# Mutations of a minibinder against a Cytophagales CMP/dCMP deaminase

A loop tryptophan marks one side of the binding site on the target, a zinc-binding CMP/dCMP deaminase from Cytophagales. Its designed partner is an 83-residue minibinder. All structures and binding outcomes here come from computation, and none has been measured.

Target sequence: MDEHHKFLQRCHELALQAGRSGNTPVGAVIVREGVIVGEGIEATRPDNDITRHAEVEAIRDALNRLGTDKLTGCAMYTTHEPCILCSYAIRHYQISWVGFEHAVPAVGGVSSPWPILTAADIQIWTPPPMIVTFESPHDA

Starting binder: NNEELEGDKQEFDFLAKFLIKVVRETLAAAPEPDPELEEILEELEEALKYFEENREEIGSREIRSMLDDMFYIMVRIMEELGR

Predicted starting complex, target first:
Amino acid sequence: MDEHHKFLQRCHELALQAGRSGNTPVGAVIVREGVIVGEGIEATRPDNDITRHAEVEAIRDALNRLGTDKLTGCAMYTTHEPCILCSYAIRHYQISWVGFEHAVPAVGGVSSPWPILTAADIQIWTPPPMIVTFESPHDA
Amino acid sequence: NNEELEGDKQEFDFLAKFLIKVVRETLAAAPEPDPELEEILEELEEALKYFEENREEIGSREIRSMLDDMFYIMVRIMEELGR
């Protein structure tokens, strides 16, 4: 079992928790040196607070656990392509690797008309993260 | 410090222009007027104009507040886009 599968499995568990709470079933984790250092469960309902997307929750959790203001050297695993808002956060906090299963072409930071997650030549930011896509074995 | 302050200003400049692009392209593609996005566009354009006119005077506390406002505007845009 490769290490990517382990982290994606955790994202699926978090996504199930989101679903049980009436939220979109999205889960995300932040990993540093093979260890989960932050977790996020989609928590936008009931308050319609879209700042509680799983990816932002995971970033918040990782910053708090590590006691840092950046996530340099960290990877994010998530069930869904980060939207442009989450993609901005990923770039701002300097996450260098992002893996996801489901594309979100309407608003995603990779596949939409506004690919902020992969944009190069933005002088204020580090180079864009490496992007890897995975096929979901069950949750298409 | 001055490097962080200038970095925050450059980030604001990028983000405001990026969001203006997102909103303008969404409005141009929309089959009907979207008054909420039109209001958001006006807010973005006013914020960018204020920034450009006052860039040298804006300090660290103010630019962080402006970035926070920009993040909230991004939230409103995403709500209109359906995410």
């Amino acid at each position: 079992m490769d290490e990517h599968h382990k982290f994606l499995q955790r994202c699926h568990e978090l996504a199930l928790q989101a679903g049980r709470s009436g939220n979109t079933p999205v889960g995300a984790v932040i990993v540093r040196e093979g260890v989960i250092v932050g977790e996020g469960i989609e928590a936008t309902r009931p308050d319609n607070d879209i700042t509680r997307h799983a990816e932002v929750e995971a970033i918040r959790d990782a910053l708090n656990r590590l006691g840092t203001d950046k996530l340099t050297g960290c990877a994010m695993y998530t069930t869904h392509e980060p939207c442009i808002l989450c993609s901005y956060a990923i770039r701002h906090y300097q996450i260098s690797w992002v893996g996801f299963e489901h594309a979100v072409p309407a608003v995603g930071g990779v596949s939409s008309p506004w690919p902020i997650l992969t944009a190069a030549d933005i002088q204020i930011w580090t180079p864009p993260p490496m992007i890897v896509t995975f096929e979901s074995p069950h949750d298409a | 410090n001055n490097e962080e302050l200038e970095g925050d200003k450059q980030e604001f400049d990028f983000l405001a222009k990026f969001l203006i692009k997102v909103v303008r392209e969404t409005l141009a593609a929309a089959p009907e007027p979207d008054p909420e996005l039109e209001e958001i566009l006006e807010e973005l354009e006013e914020a960018l104009k204020y920034f450009e006119e006052n860039r040298e005077e804006i300090g660290s506390r103010e630019i962080r507040s402006m970035l926070d406002d920009m993040f909230y505007i991004m939230v409103r845009i995403m709500e209109e886009l359906g995410r």

Binder helix 1 runs past that tryptophan, W114, and the target's Y88, H92, I122, I124 and W125. Helix 3 faces the target's I50, T51, C83, I84, L85 and V107. Each mutant is compared with its parent, the best design up to that point.

## V22M and F71M

Binder V22, in helix 1, contacts the target's I84 and W114, while F71, in helix 3, contacts T51 and L85. For the double mutant, predicted affinity rises, and it becomes the parent. M22 keeps W114, M71 meets L85 and Y88, and binder E11 gains a hydrogen bond to W125. Flexible methionines may settle better on this surface, though neither mutation can be credited separately.

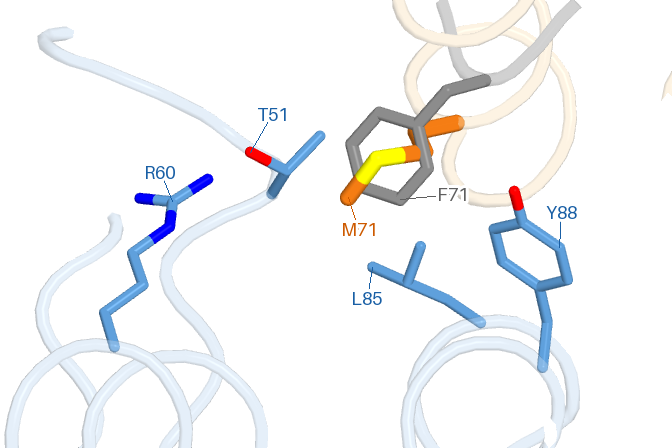
F71M near target T51, R60, L85 and Y88, with the old side chain gray, the new one orange and target residues blue. Throughout, dashed lines are the polar contacts of just the one model drawn; some don't hold up in repeat predictions, and the text doesn't count them.

## M74L

In helix 3, binder M74 lies against the target's I84, L85 and Y88. The prediction for M74L is that binding goes down, so methionine stays. Leucine retains only L85, and binder E11 loses its bond to W125. The shorter, branched side chain probably cannot span the same patch.

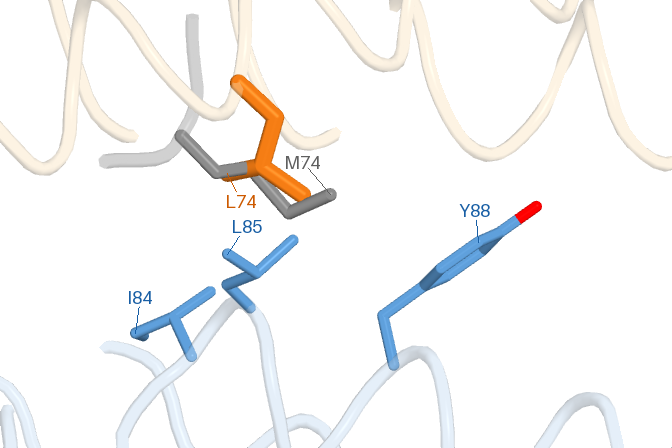
M74L beside target I84, L85 and Y88.

## V75I and M78W

Also in helix 3, binder V75 touches the target's I50 and T51, and M78 touches C83, I84, L85 and V107. With both mutations, the modelled hold on the target loosens sharply, and the parent stands. I75 adds L85, while W78 exchanges I84 and L85 for H53. Either enlargement could crowd the interface.

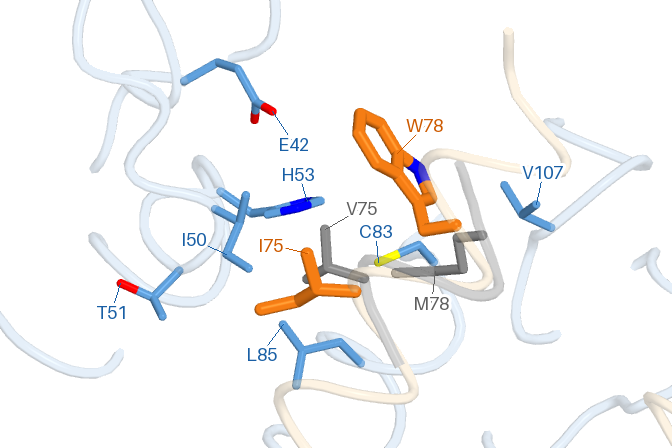
M78W and V75I among target I50, T51, H53, C83, L85 and V107.

## E25S and V75T

Binder E25, in helix 1, hydrogen-bonds to the target's W114, and V75 rests on I50 and T51. With E25S and V75T, computed binding comes out far weaker, and both are dropped. S25 touches W114 without the bond, and T75 keeps only I50. The cause could be the missing carboxylate, a hydroxyl placed near nonpolar I50, or both.

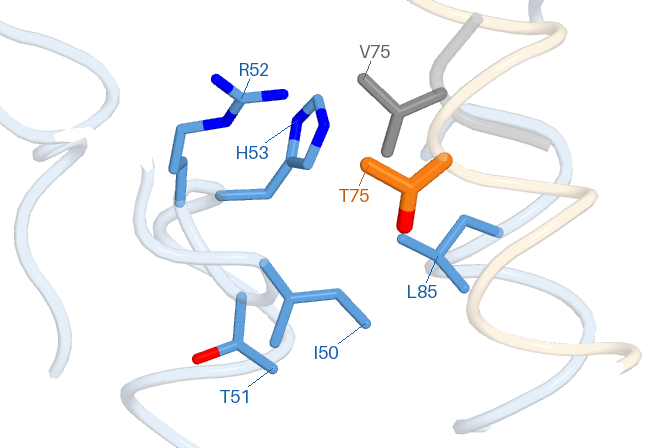
V75T near target I50, T51, H53 and L85.

## F14Y and E79D

Binder F14, in helix 1, contacts the target's I122, I124 and W125, whereas E79, in helix 3, has no persistent partner. Carrying both mutations, the binder is predicted to bind better and becomes the parent. Y14 keeps I122 and W125, D79 remains free of the target, and binder F18 picks up I84. These small shifts do not explain the gain or assign it to either mutation.

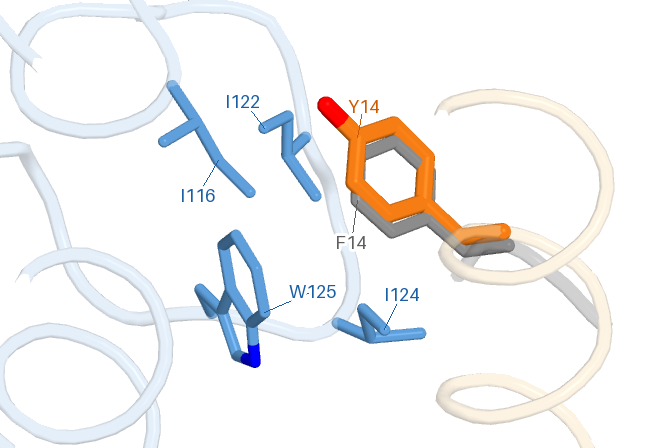
F14Y beside target I116, I122, I124 and W125.

## E11D and Y14V

In helix 1, binder E11 hydrogen-bonds to the target's Y88, H92 and W125 and also touches I124. Y14 lies on I122 and W125. This pair of mutations is expected to leave the binder much less tightly bound and is discarded. D11 preserves the hydrogen bonds but loses packing with H92 and I124, while V14 touches I122, I124 and W125. The shorter acid or the lost aromatic ring may loosen the fit of the helix.

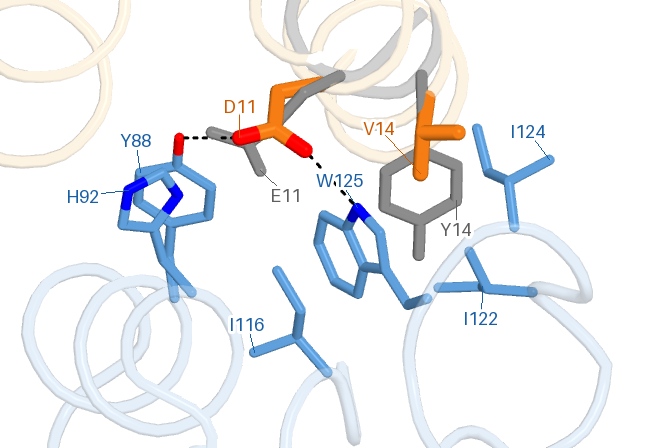
E11D and Y14V among target Y88, H92, I122, I124 and W125.

## E11K

Lysine replaces the binder glutamate that bonds to the target's Y88, H92 and W125. Predicted affinity falls steeply, and the parent is retained. The mutant cannot be placed reliably on the target. Lysine reverses the charge and cannot accept hydrogen bonds, so it probably fails to satisfy these side chains.

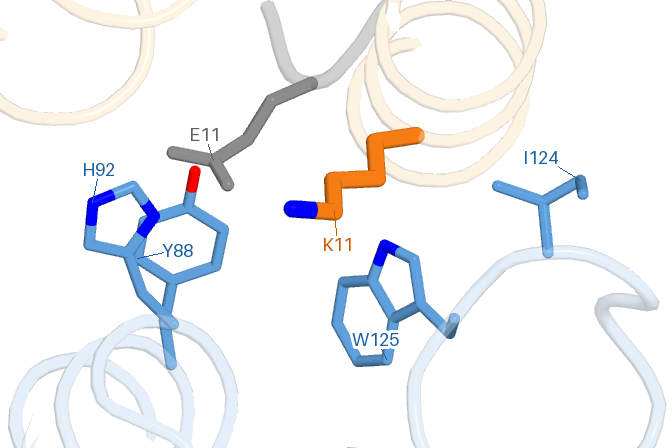
E11K with target Y88, H92, I124 and W125.

## E25Y and M78Y

Binder E25 bonds to the target's W114, and M78 now contacts C83, I84 and V107. The computed verdict on the tyrosine pair is that binding is far down, so neither is kept. Y25 touches W114 without bonding, and Y78, like tryptophan earlier, gains H53 and loses I84. A ring may fit poorly at 78, but the lost acid at 25 could also account for the result.

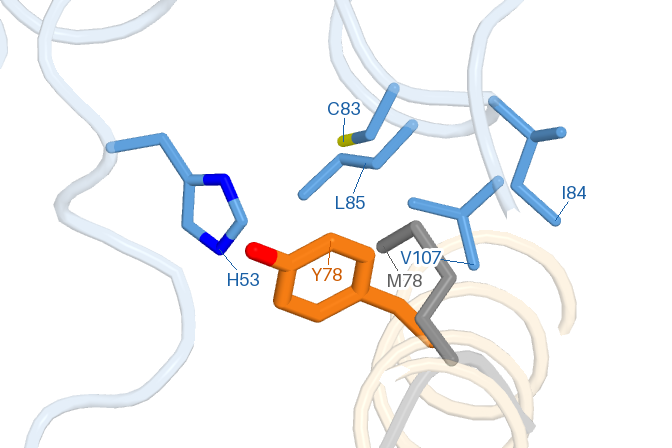
M78Y near target H53, C83, I84, L85 and V107.

## E11H

Histidine takes the place of binder E11, the partner of the target's Y88, H92, I124 and W125. The predicted hold loosens greatly, and glutamate stays. H11 still bonds to Y88 and touches I124, but the bonds to H92 and W125 disappear. An imidazole apparently cannot reproduce the charge and bonding geometry of a carboxylate.

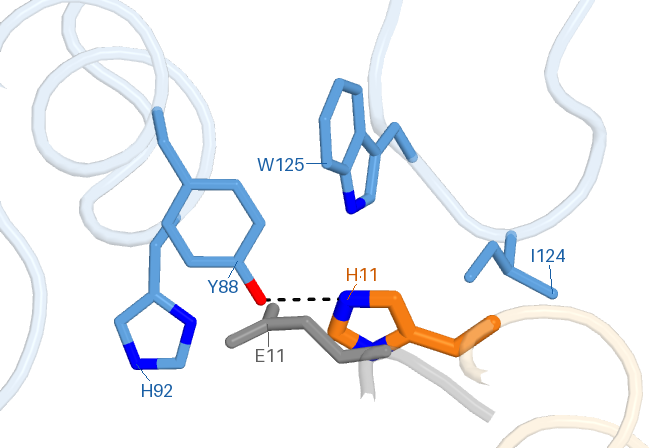
E11H with target Y88, H92, I124 and W125.

## D8E and V75I

Binder D8, in helix 1, only grazes the target's H92, while V75 contacts I50 and T51. Modelled binding comes out much weaker, leaving the parent in place. E8 finds no lasting partner, I75 keeps only I50, and binder Y72 loses a hydrogen bond to the target's D49. Extra bulk at 75 may displace helix 3, although D8E could contribute.

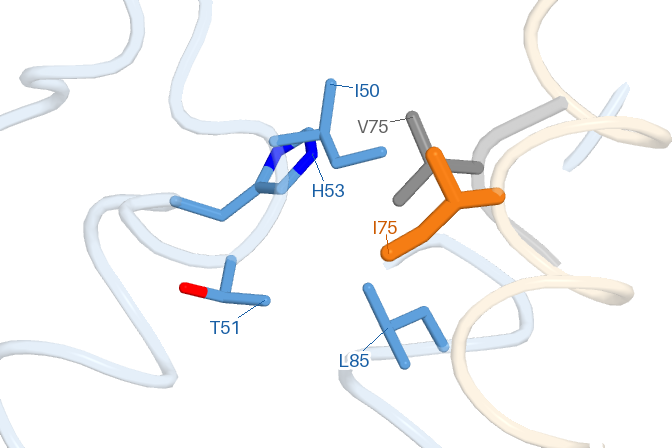
V75I near target I50, T51, H53 and L85.

## E25A

This mutation removes only the binder carboxylate that bonds to the target's W114. Carrying it, the binder is predicted to bind far worse, and it is set aside. A25 still touches W114, but binder L81 loses that contact. Nonpolar contact seems a poor substitute for an acidic group here.

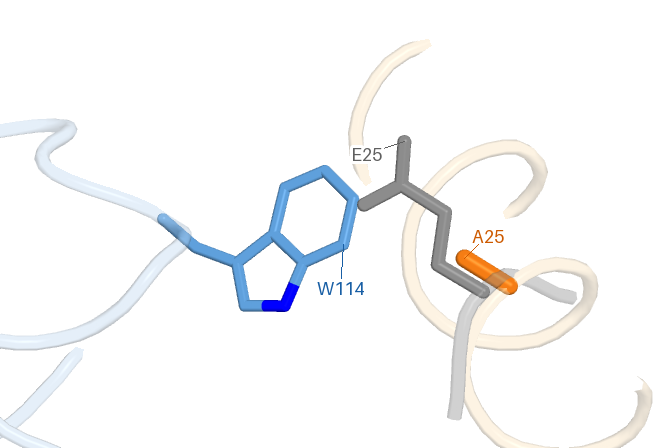
E25A beside target W114.

## L15V and R64Y

Binder L15, in helix 1, rests against the target's Y88, and R64, in helix 3, makes no consistent contact. The two mutations are expected to leave binding about as tight, so the parent is unchanged. V15 still reaches Y88 and Y64 stays clear of the target, which may explain the tolerance.

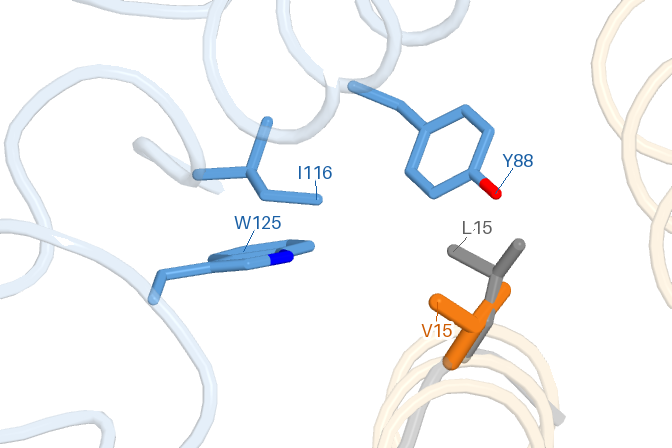
L15V near target Y88, I116 and W125.

## E11W and T26N

Binder E11 bonds to the target's Y88, H92 and W125, while T26, further along helix 1, just brushes W114. Predicted affinity for this mutant falls sharply, and it is dropped. No dependable bound arrangement emerges. Given the other results at 11, trading the acid for a bulky indole is the likelier cause, but T26N is untested alone.

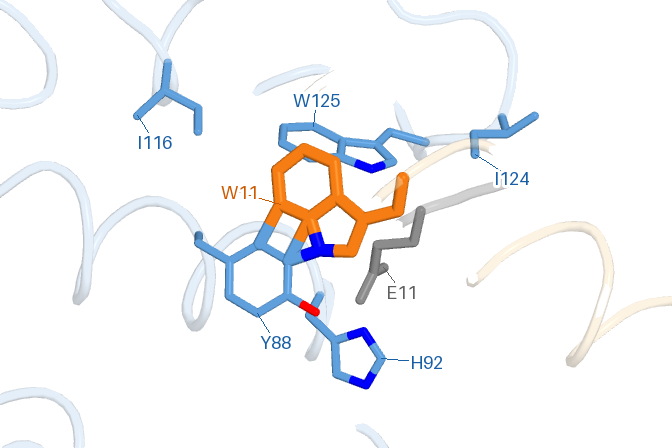
E11W among target Y88, H92, I116, I124 and W125.

## V75L

Binder V75, which touches the target's I50 and T51, becomes leucine. Here the prediction is that binding is far down, and the mutation is not kept. L75 retains only I50, and binder M71, Y72 and M74 lose their links to T51, D49 and I84, respectively. This suggests that a larger side chain pushes the neighboring part of the helix away.

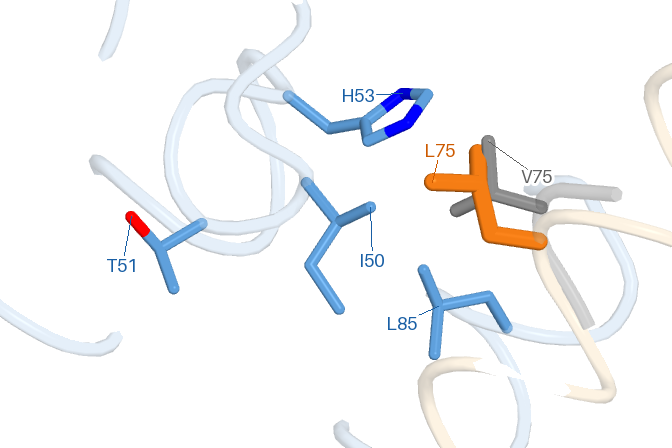
V75L near target I50, T51, H53 and L85.

## V75G

Glycine removes the binder side chain lying on the target's I50 and T51. The modelled hold tightens, and this mutant becomes the parent. G75 only skims I50 and L85, but binder M71 gains V56, R76 gains I50 and M78 gains H53, while a few other contacts lapse. Glycine usually destabilizes helices, yet here it may let helix 3 sit closer to the target.

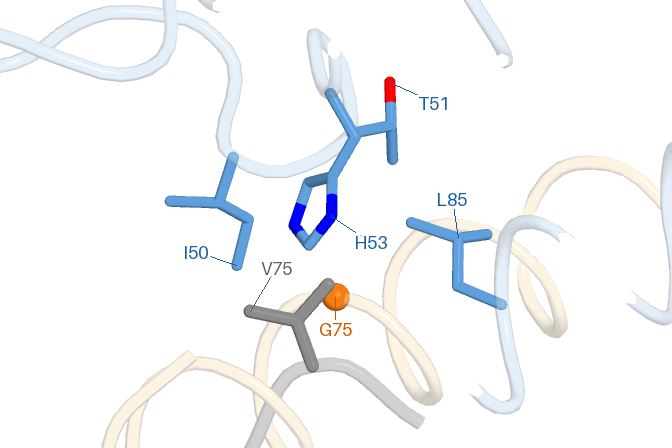
V75G near target I50, T51, H53 and L85.

## E25D

Binder E25, bonded to the target's W114, is shortened to aspartate. Computed binding comes out about equal, and the parent keeps its glutamate. D25 makes only slight contact with W114. Since alanine fares so poorly, negative charge may matter more here than the hydrogen bond itself.

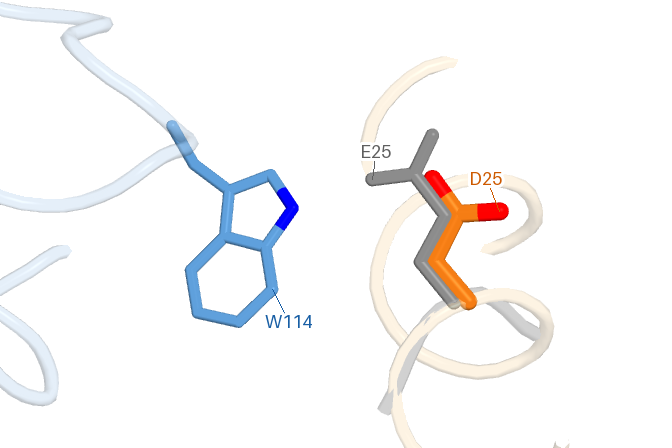
E25D beside target W114.

## The best design and what the target favors

The best design carries F14Y, V22M, F71M, V75G and E79D. It is predicted to bind far better than the starting binder, with a confidently modelled interface.

Final binder: NNEELEGDKQEFDYLAKFLIKMVRETLAAAPEPDPELEEILEELEEALKYFEENREEIGSREIRSMLDDMMYIMGRIMDELGR

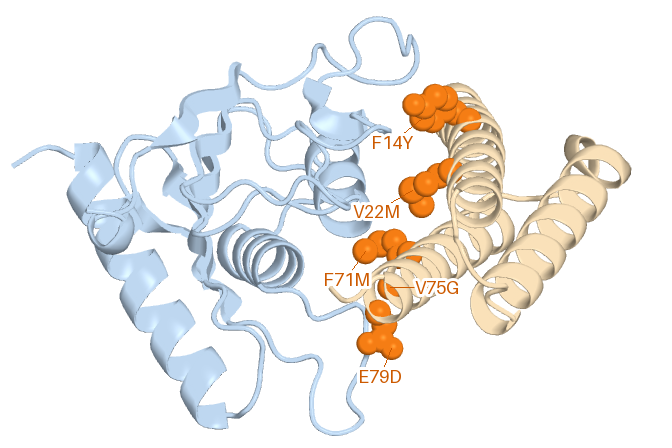
The final complex, with the target pale blue, the binder pale orange and side chains that differ from the start as orange spheres.

On binder helix 1, the predictions favor glutamate at 11, bonded to the target's Y88, H92 and W125, and either acid at 25, near W114. Between them, aromatic residues at 14 and 18 and methionine at 22 cover the target's I84, W114, I116, I122 and W125. Position 15 appears to tolerate a smaller aliphatic residue.

On helix 3, they favor methionines at 71, 74 and 78, spread over the target's C83, I84, L85, Y88 and V107, with glycine at 75 facing I50. They argue against lysine or histidine at 11, loss of the acid at 25, leucine at 74 and added bulk at 75. Aromatic rings at 78 and valine at 14 also look unfavorable, though these appear only alongside other mutations.